# Design review: a minibinder against a Rhodococcus condensation domain-containing protein

The surface covered by the binder comprised an exposed β-strand edge, the loop following it and a neighbouring helix, with hydrophobic side chains lying between strand and helix. It belonged to a condensation domain-containing protein from Rhodococcus, possibly represented here by a single domain.

Target sequence: DAQVPVRVLFEASSVELLAARVESEVGSGARAALTAMVRPERIPLSLAQQRMWFLNRFESESTAYNIPVAIRLSGSLDVAALQAAVSDVVARHEVLRTVYPEVDGVGFQEILSADRVELDLSPVAVSESDVVAAVSEFLSAGFDVAVEVPVRARLFAVSESEFVLAMAVHHI

Starting binder, 67 residues: QRTFEADPDEPNLLAIPLDGRTVFLPEGPEARGLKIELILFGDDDETYSIDLEYDDDDRVTRYTVRR

All structures and binding outcomes described here were computed, not measured. Each mutant was compared with its parent, the best design at that point.

## The helix end and the strand edge

The predicted effect of E10->Q on binding, judged against the parent, was a reduction. In a binder loop, E10 had formed a salt bridge with target R92 and a hydrogen bond to target H93. Glutamine has similar reach but no charge, which may explain the loss, although the mutant could not be placed reliably.

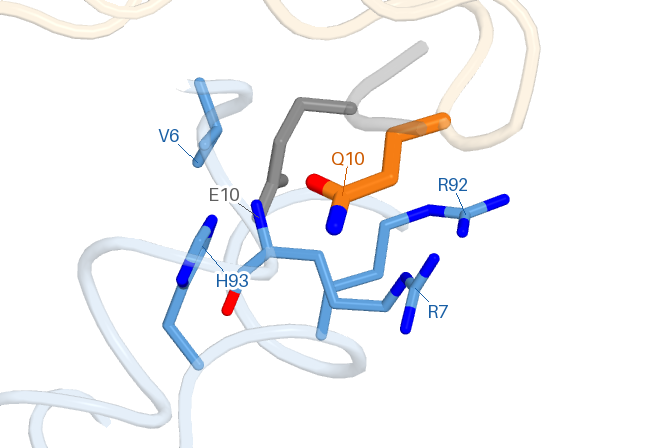
E10->Q near target R92 and H93, with the old side chain gray, the new one orange and target residues blue. Only one of the repeated predictions is pictured each time, with dashes for its possible hydrogen bonds; the text counts only contacts that most of the models share.

With L34->F and I39->L, the modelled complex seemed far more loosely bound. Binder L34 had nestled against target L73 and the G75–L77 loop, while I39, on the binder's pairing strand, shared a backbone hydrogen bond with target A70. A phenyl ring may have crowded the loop, but no dependable pose emerged and neither mutation was tested alone.

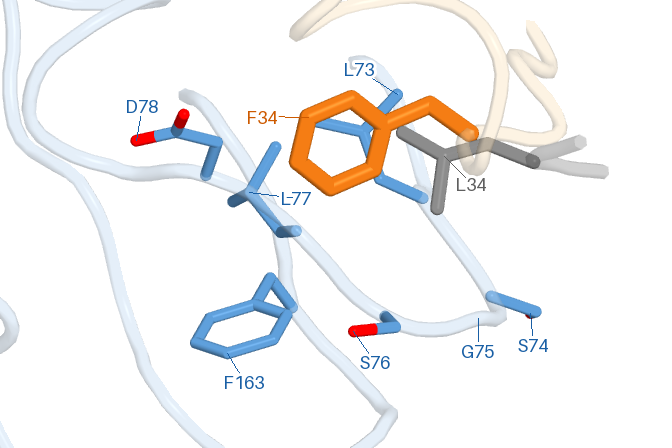
L34->F, laid onto the parent's pose, beside target L73 through D78.

What E30->M with K35->R produced was weaker predicted binding. Binder loop residue E30 had rested on target A81 and L82, and K35 had paired with target S74 through the backbone. Arginine could in principle keep that bond, but the mutant's position was uncertain and the cause remained open.

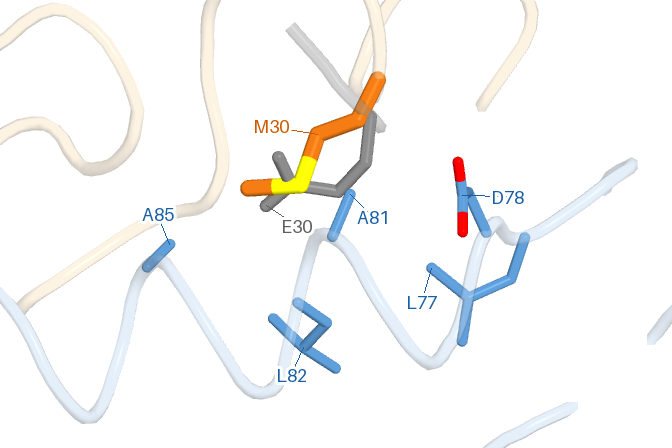
E30->M near target D78, A81 and L82.

Once E10->A, K35->L and E37->W were in the sequence, expected affinity was much lower. Alanine could not retain the salt bridge to target R92. Binder K35 and E37 had made backbone bonds to target S74 and R72, and without a credible pose the cost of their hydrophobic replacements was unknown.

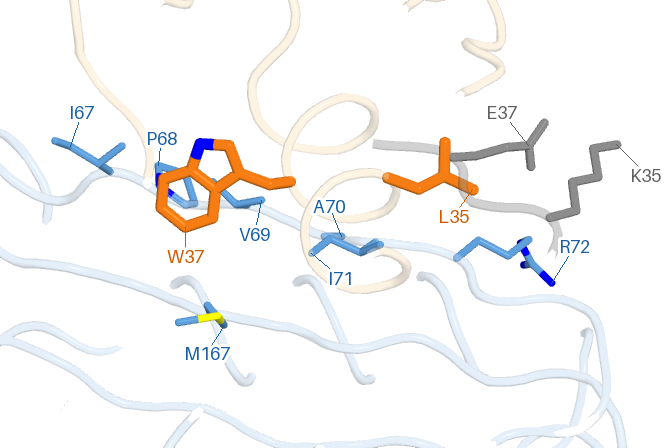
E37->W and K35->L, laid onto the parent's pose, with target I67 through R72 and M167.

## The end of the pairing strand and the hydrophobic face

With F41->L in place, the binder plausibly bound better, according to the prediction. Just beyond the pairing strand, F41 had lain against target P68, V69, A70 and L139, whereas leucine only grazed P68, A70 and L139. Elsewhere, binder R21, V23 and F24 gained contacts with target I67, V69 and L82 respectively, while N12 lost target A85 and D88, and P26 lost target V86. The smaller side chain may have let the neighbouring surface settle differently. This mutant became the parent.

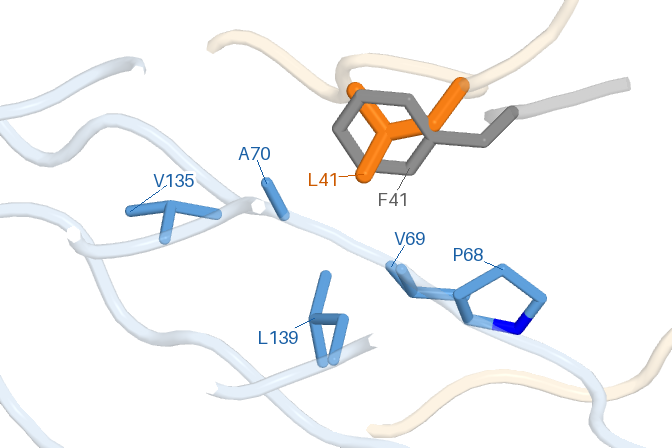
F41->L among target P68, V69, A70, V135 and L139.

On introducing F24->M, L25->M and E37->I, computed binding stayed about the same, and the parent was kept. Binder F24 had covered target L82, A85, V86, V89, L165 and M167, where methionine found no lasting contact. However, M25 pressed more fully on target I71, I37 kept the backbone bond to target R72, and in the shifted pose binder N12 and P26 regained their helix contacts. Gains and losses may have cancelled.

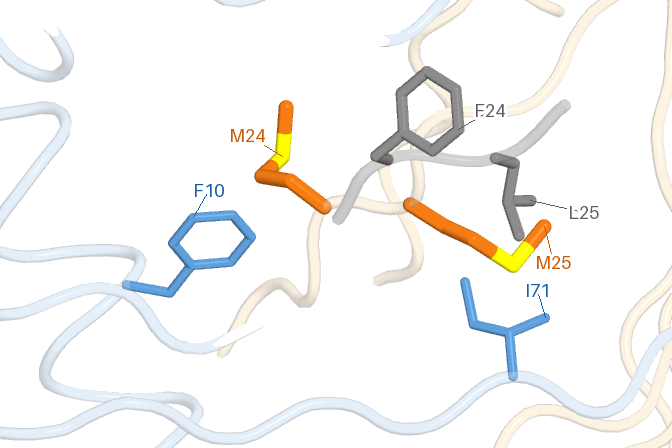
F24->M and L25->M near target F10 and I71, with the parent laid onto the new pose.

The effect of E10->Y, L13->M and F24->L was a large reduction in predicted binding. Together they removed the charge facing target R92, altered the leucine touching target V89 and H93, and shrank the side chain on the hydrophobic face. No trustworthy structure was available to separate these effects.

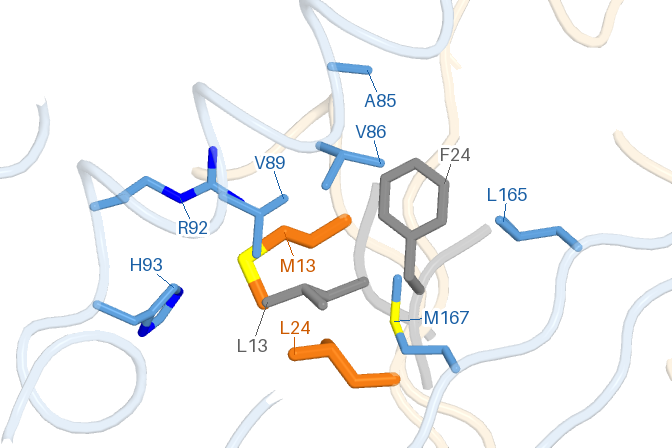
F24->L and L13->M, laid onto the parent's pose, near target V86, V89, H93 and M167.

With E10->D, P11->E and K35->F, the complex seemed much more loosely bound in the prediction, and its geometry was unresolved. Binder P11 had leaned on target R92 and hydrogen-bonded to it through the backbone. Losing proline's rigidity while shortening the adjacent acid could have disturbed that loop, though the new ring near target S74 may also have contributed.

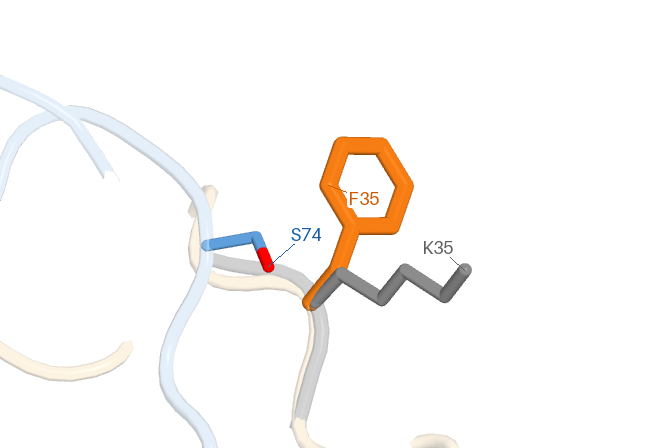
K35->F, laid onto the parent's pose, beside target S74.

L13->F with I39->L produced weaker modelled binding. Binder L13 had touched target V89 and H93, and I39 had sat on target A70. Both replacements stayed hydrophobic, suggesting a problem of shape, but there was no reliable placement to confirm it.

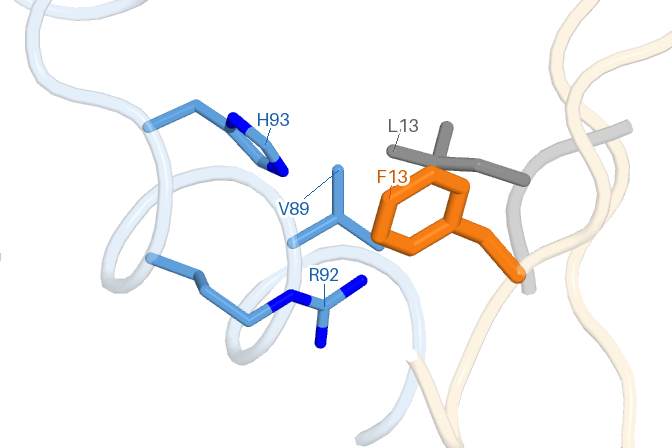
L13->F, laid onto the parent's pose, near target V89, R92 and H93.

Once P26->I was in the sequence, predicted affinity was far lower. Binder P26, on the same strand as F24, had contacted target L73 in this parent, and the mutant found no convincing pose. Proline's compact ring and restricted backbone probably supplied a shape that a branched side chain could not.

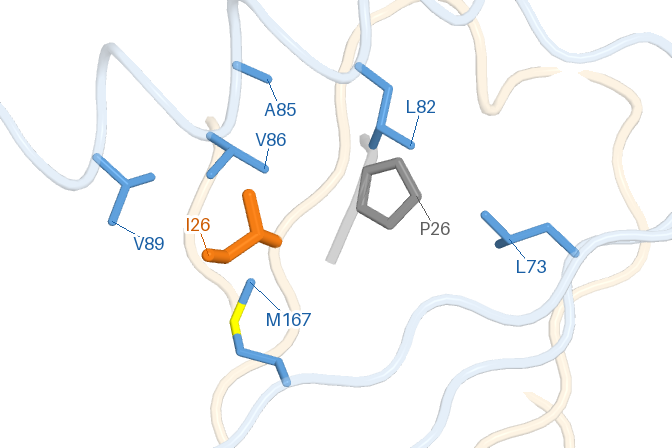
P26->I, laid onto the parent's pose, among target L73, L82, V86 and M167.

With E10->R, F24->Y and E37->Y in place, the binder was predicted to bind much worse and could not be positioned with confidence. Arginine would have faced a like charge in target R92, and Y24 would have brought a hydroxyl into the hydrophobic patch around target V86. Either was a plausible penalty, while the part played by Y37 on the pairing strand was unclear.

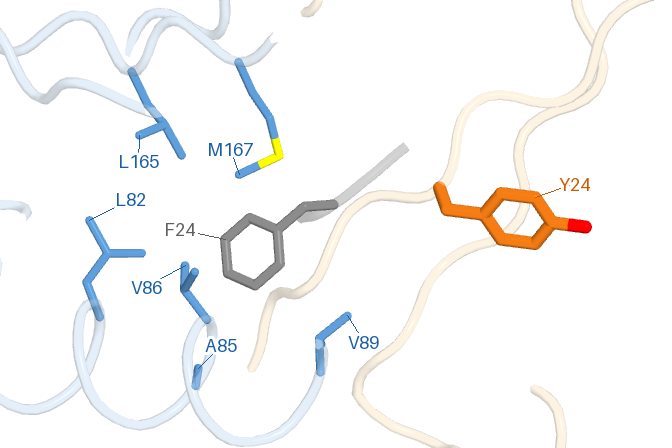
F24->Y, laid onto the parent's pose, facing target L82, V86, V89, L165 and M167.

After L38->T and I39->F, computed binding went down sharply, leaving no well-defined complex. Binder L38 had only brushed target V69, A70 and I71, next to the backbone bond between I39 and target A70. A more polar residue followed by a bulky ring may have disrupted the strand pairing.

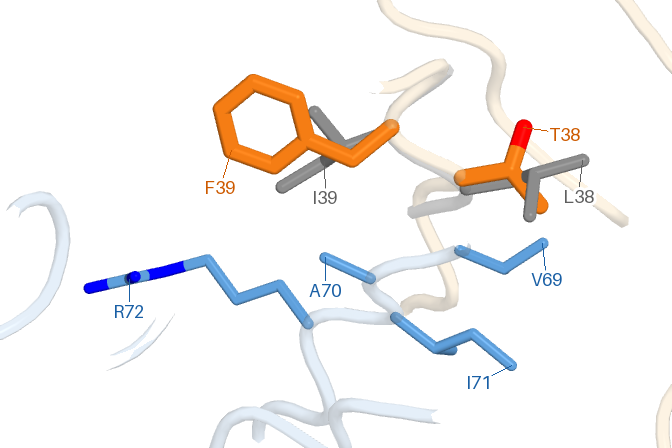
I39->F and L38->T, laid onto the parent's pose, along target V69 through R72.

## Between strand and helix, and at the helix end

The effect of L25->I and E27->F on predicted binding was a large improvement. Binder loop residue E27 had made no persistent contact, but phenylalanine reached target I71, L73 and L82, and I25 firmed up a marginal contact with I71. Covering this hydrophobic surface was the likely benefit, though neither mutation was isolated. Binder N12 regained target A85 and D88, and D9 gained a backbone hydrogen bond to target R92, while the E10 salt bridge and P11 hydrogen bond to R92 were lost. Both mutations were carried forward.

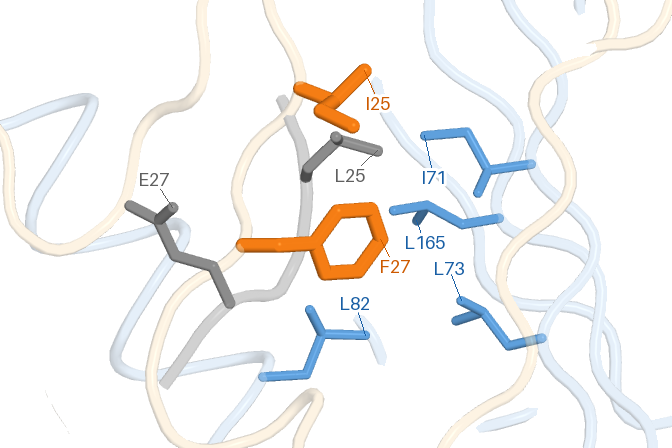
E27->F and L25->I against target I71, L73, L82 and L165.

With L13->F alone, the modelled complex seemed more loosely bound. Phenylalanine touched target V89 and H93 just as leucine had, and binder L34 gained target L73. The contacts did not explain the decline.

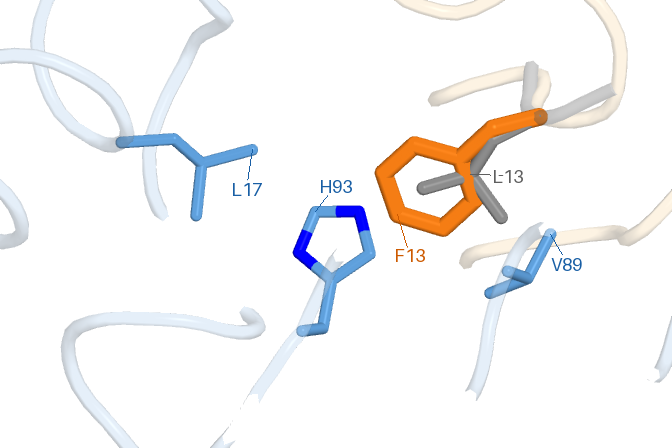
L13->F near target L17, V89 and H93.

What E10->D produced was weaker predicted binding. Aspartate kept the hydrogen bond to target H93 and even restored the salt bridge to target R92, whose backbone hydrogen-bond partner switched from binder D9 to P11. These contacts offered no clear reason for the loss, but suggested that charge alone was insufficient and glutamate's length mattered too.

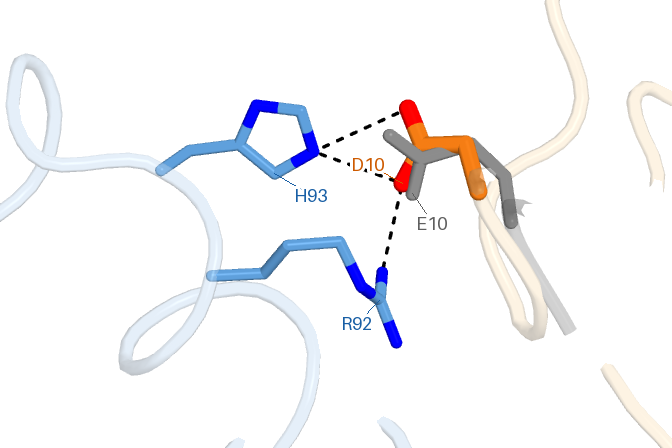
E10->D beside target R92 and H93.

## The pairing strand and its surroundings

Once L34->A, E37->R and I39->L were in the sequence, expected affinity was much lower. Alanine would have surrendered much of leucine's contact with the target G75–L77 loop, and R37 would have put a positive charge opposite target R72. Both explanations remained tentative, as the mutant had no settled pose.

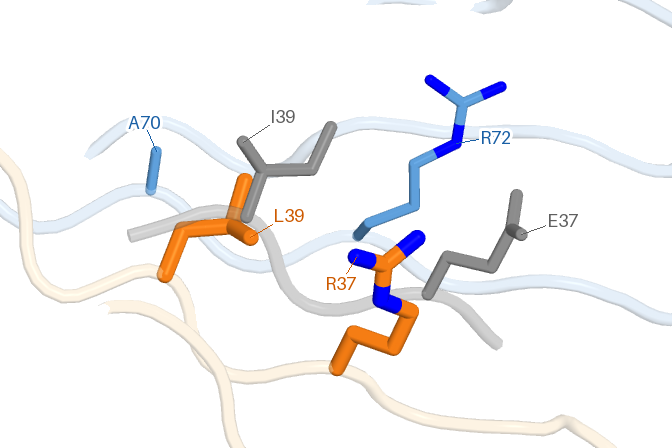
I39->L and E37->R near target A70 and R72.

With L13->F, I39->L and S49->P in place, the binder was predicted to bind far worse. The pose moved, F13 retained target V89 but not H93, and L39 kept target A70 while adding R72 and V164. Binder position 49 had no stable target contact before or after, but proline can disrupt a β-strand and may have compounded the cost already seen for F13.

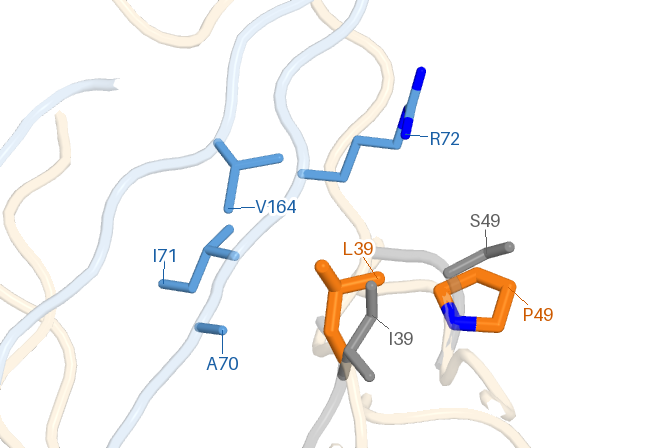
I39->L and S49->P with target A70, I71, R72 and V164.

After D19->G, P29->Y and I39->L, computed binding went up. Binder loop residue P29 had not engaged the target steadily, whereas tyrosine lay along target A81, A84 and A85 and hydrogen-bonded to D88. Small alanines leave room for a flat ring, which may explain the fit. L39 kept its backbone bond to target A70 and added contact with R72, while position 19 remained uninvolved. As the pose shifted, binder E10 and P11 recovered their bonds to target R92, D9 lost its own, N12 lost target D88 and L13 lost target H93. No single mutation could be credited, and all were kept.

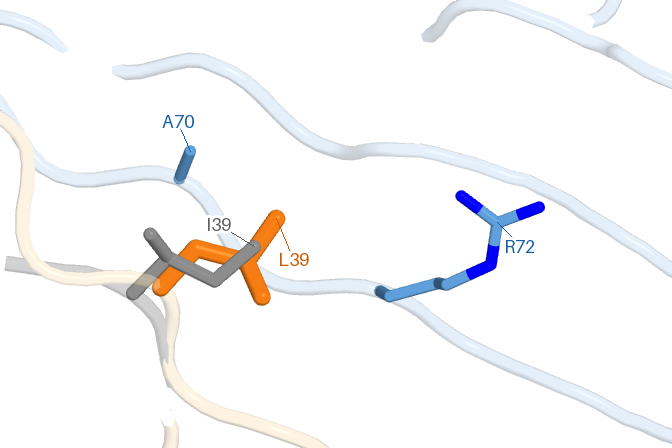
I39->L beside target A70 and R72.

## The interface as a whole

That mutant was the best overall, with far better predicted binding than the start. It carried D19->G, L25->I, E27->F, P29->Y, I39->L and F41->L.

Final binder: QRTFEADPDEPNLLAIPLGGRTVFIPFGYEARGLKIELLLLGDDDETYSIDLEYDDDDRVTRYTVRR

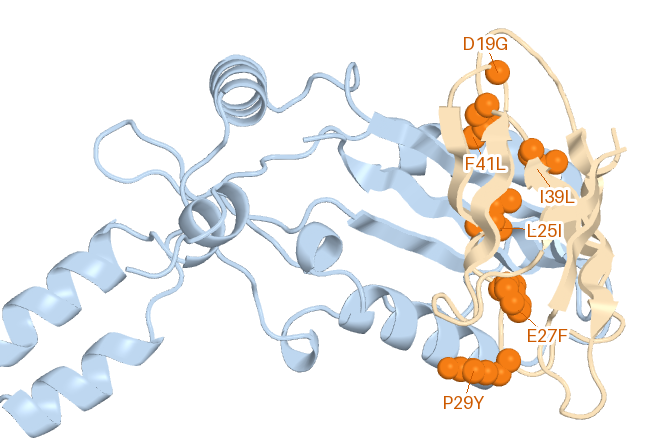
The final complex, with the target pale blue, the binder pale orange and side chains that differ from the start as orange spheres.

The predictions favored a strand pairing through the backbones of binder positions 35, 37 and 39 with target S74, R72 and A70. Aliphatic side chains supported it: L34 on the target loop, I36 on target L73, and leucine in preference to phenylalanine at 41. Leucine at 39 appeared in both gains and losses, so its own value was unresolved.

Between strand and helix, they favored binder I25 with F27, proline at 26 and, as part of a combination, tyrosine at 29. F24 and F27 made broad contacts in earlier parents but were not among the final design's steady contacts, so their direct roles were less certain. At the helix end, the preference was for binder E10 and P11 at target R92, with L13 on target V89.

The clearest changes to avoid were neutralizing or shortening E10, enlarging L13 to phenylalanine and exchanging P26 for isoleucine. Replacing L34, adding aromatics along the pairing strand and putting proline at 49 were also disfavored in the predictions, though only tested alongside other mutations.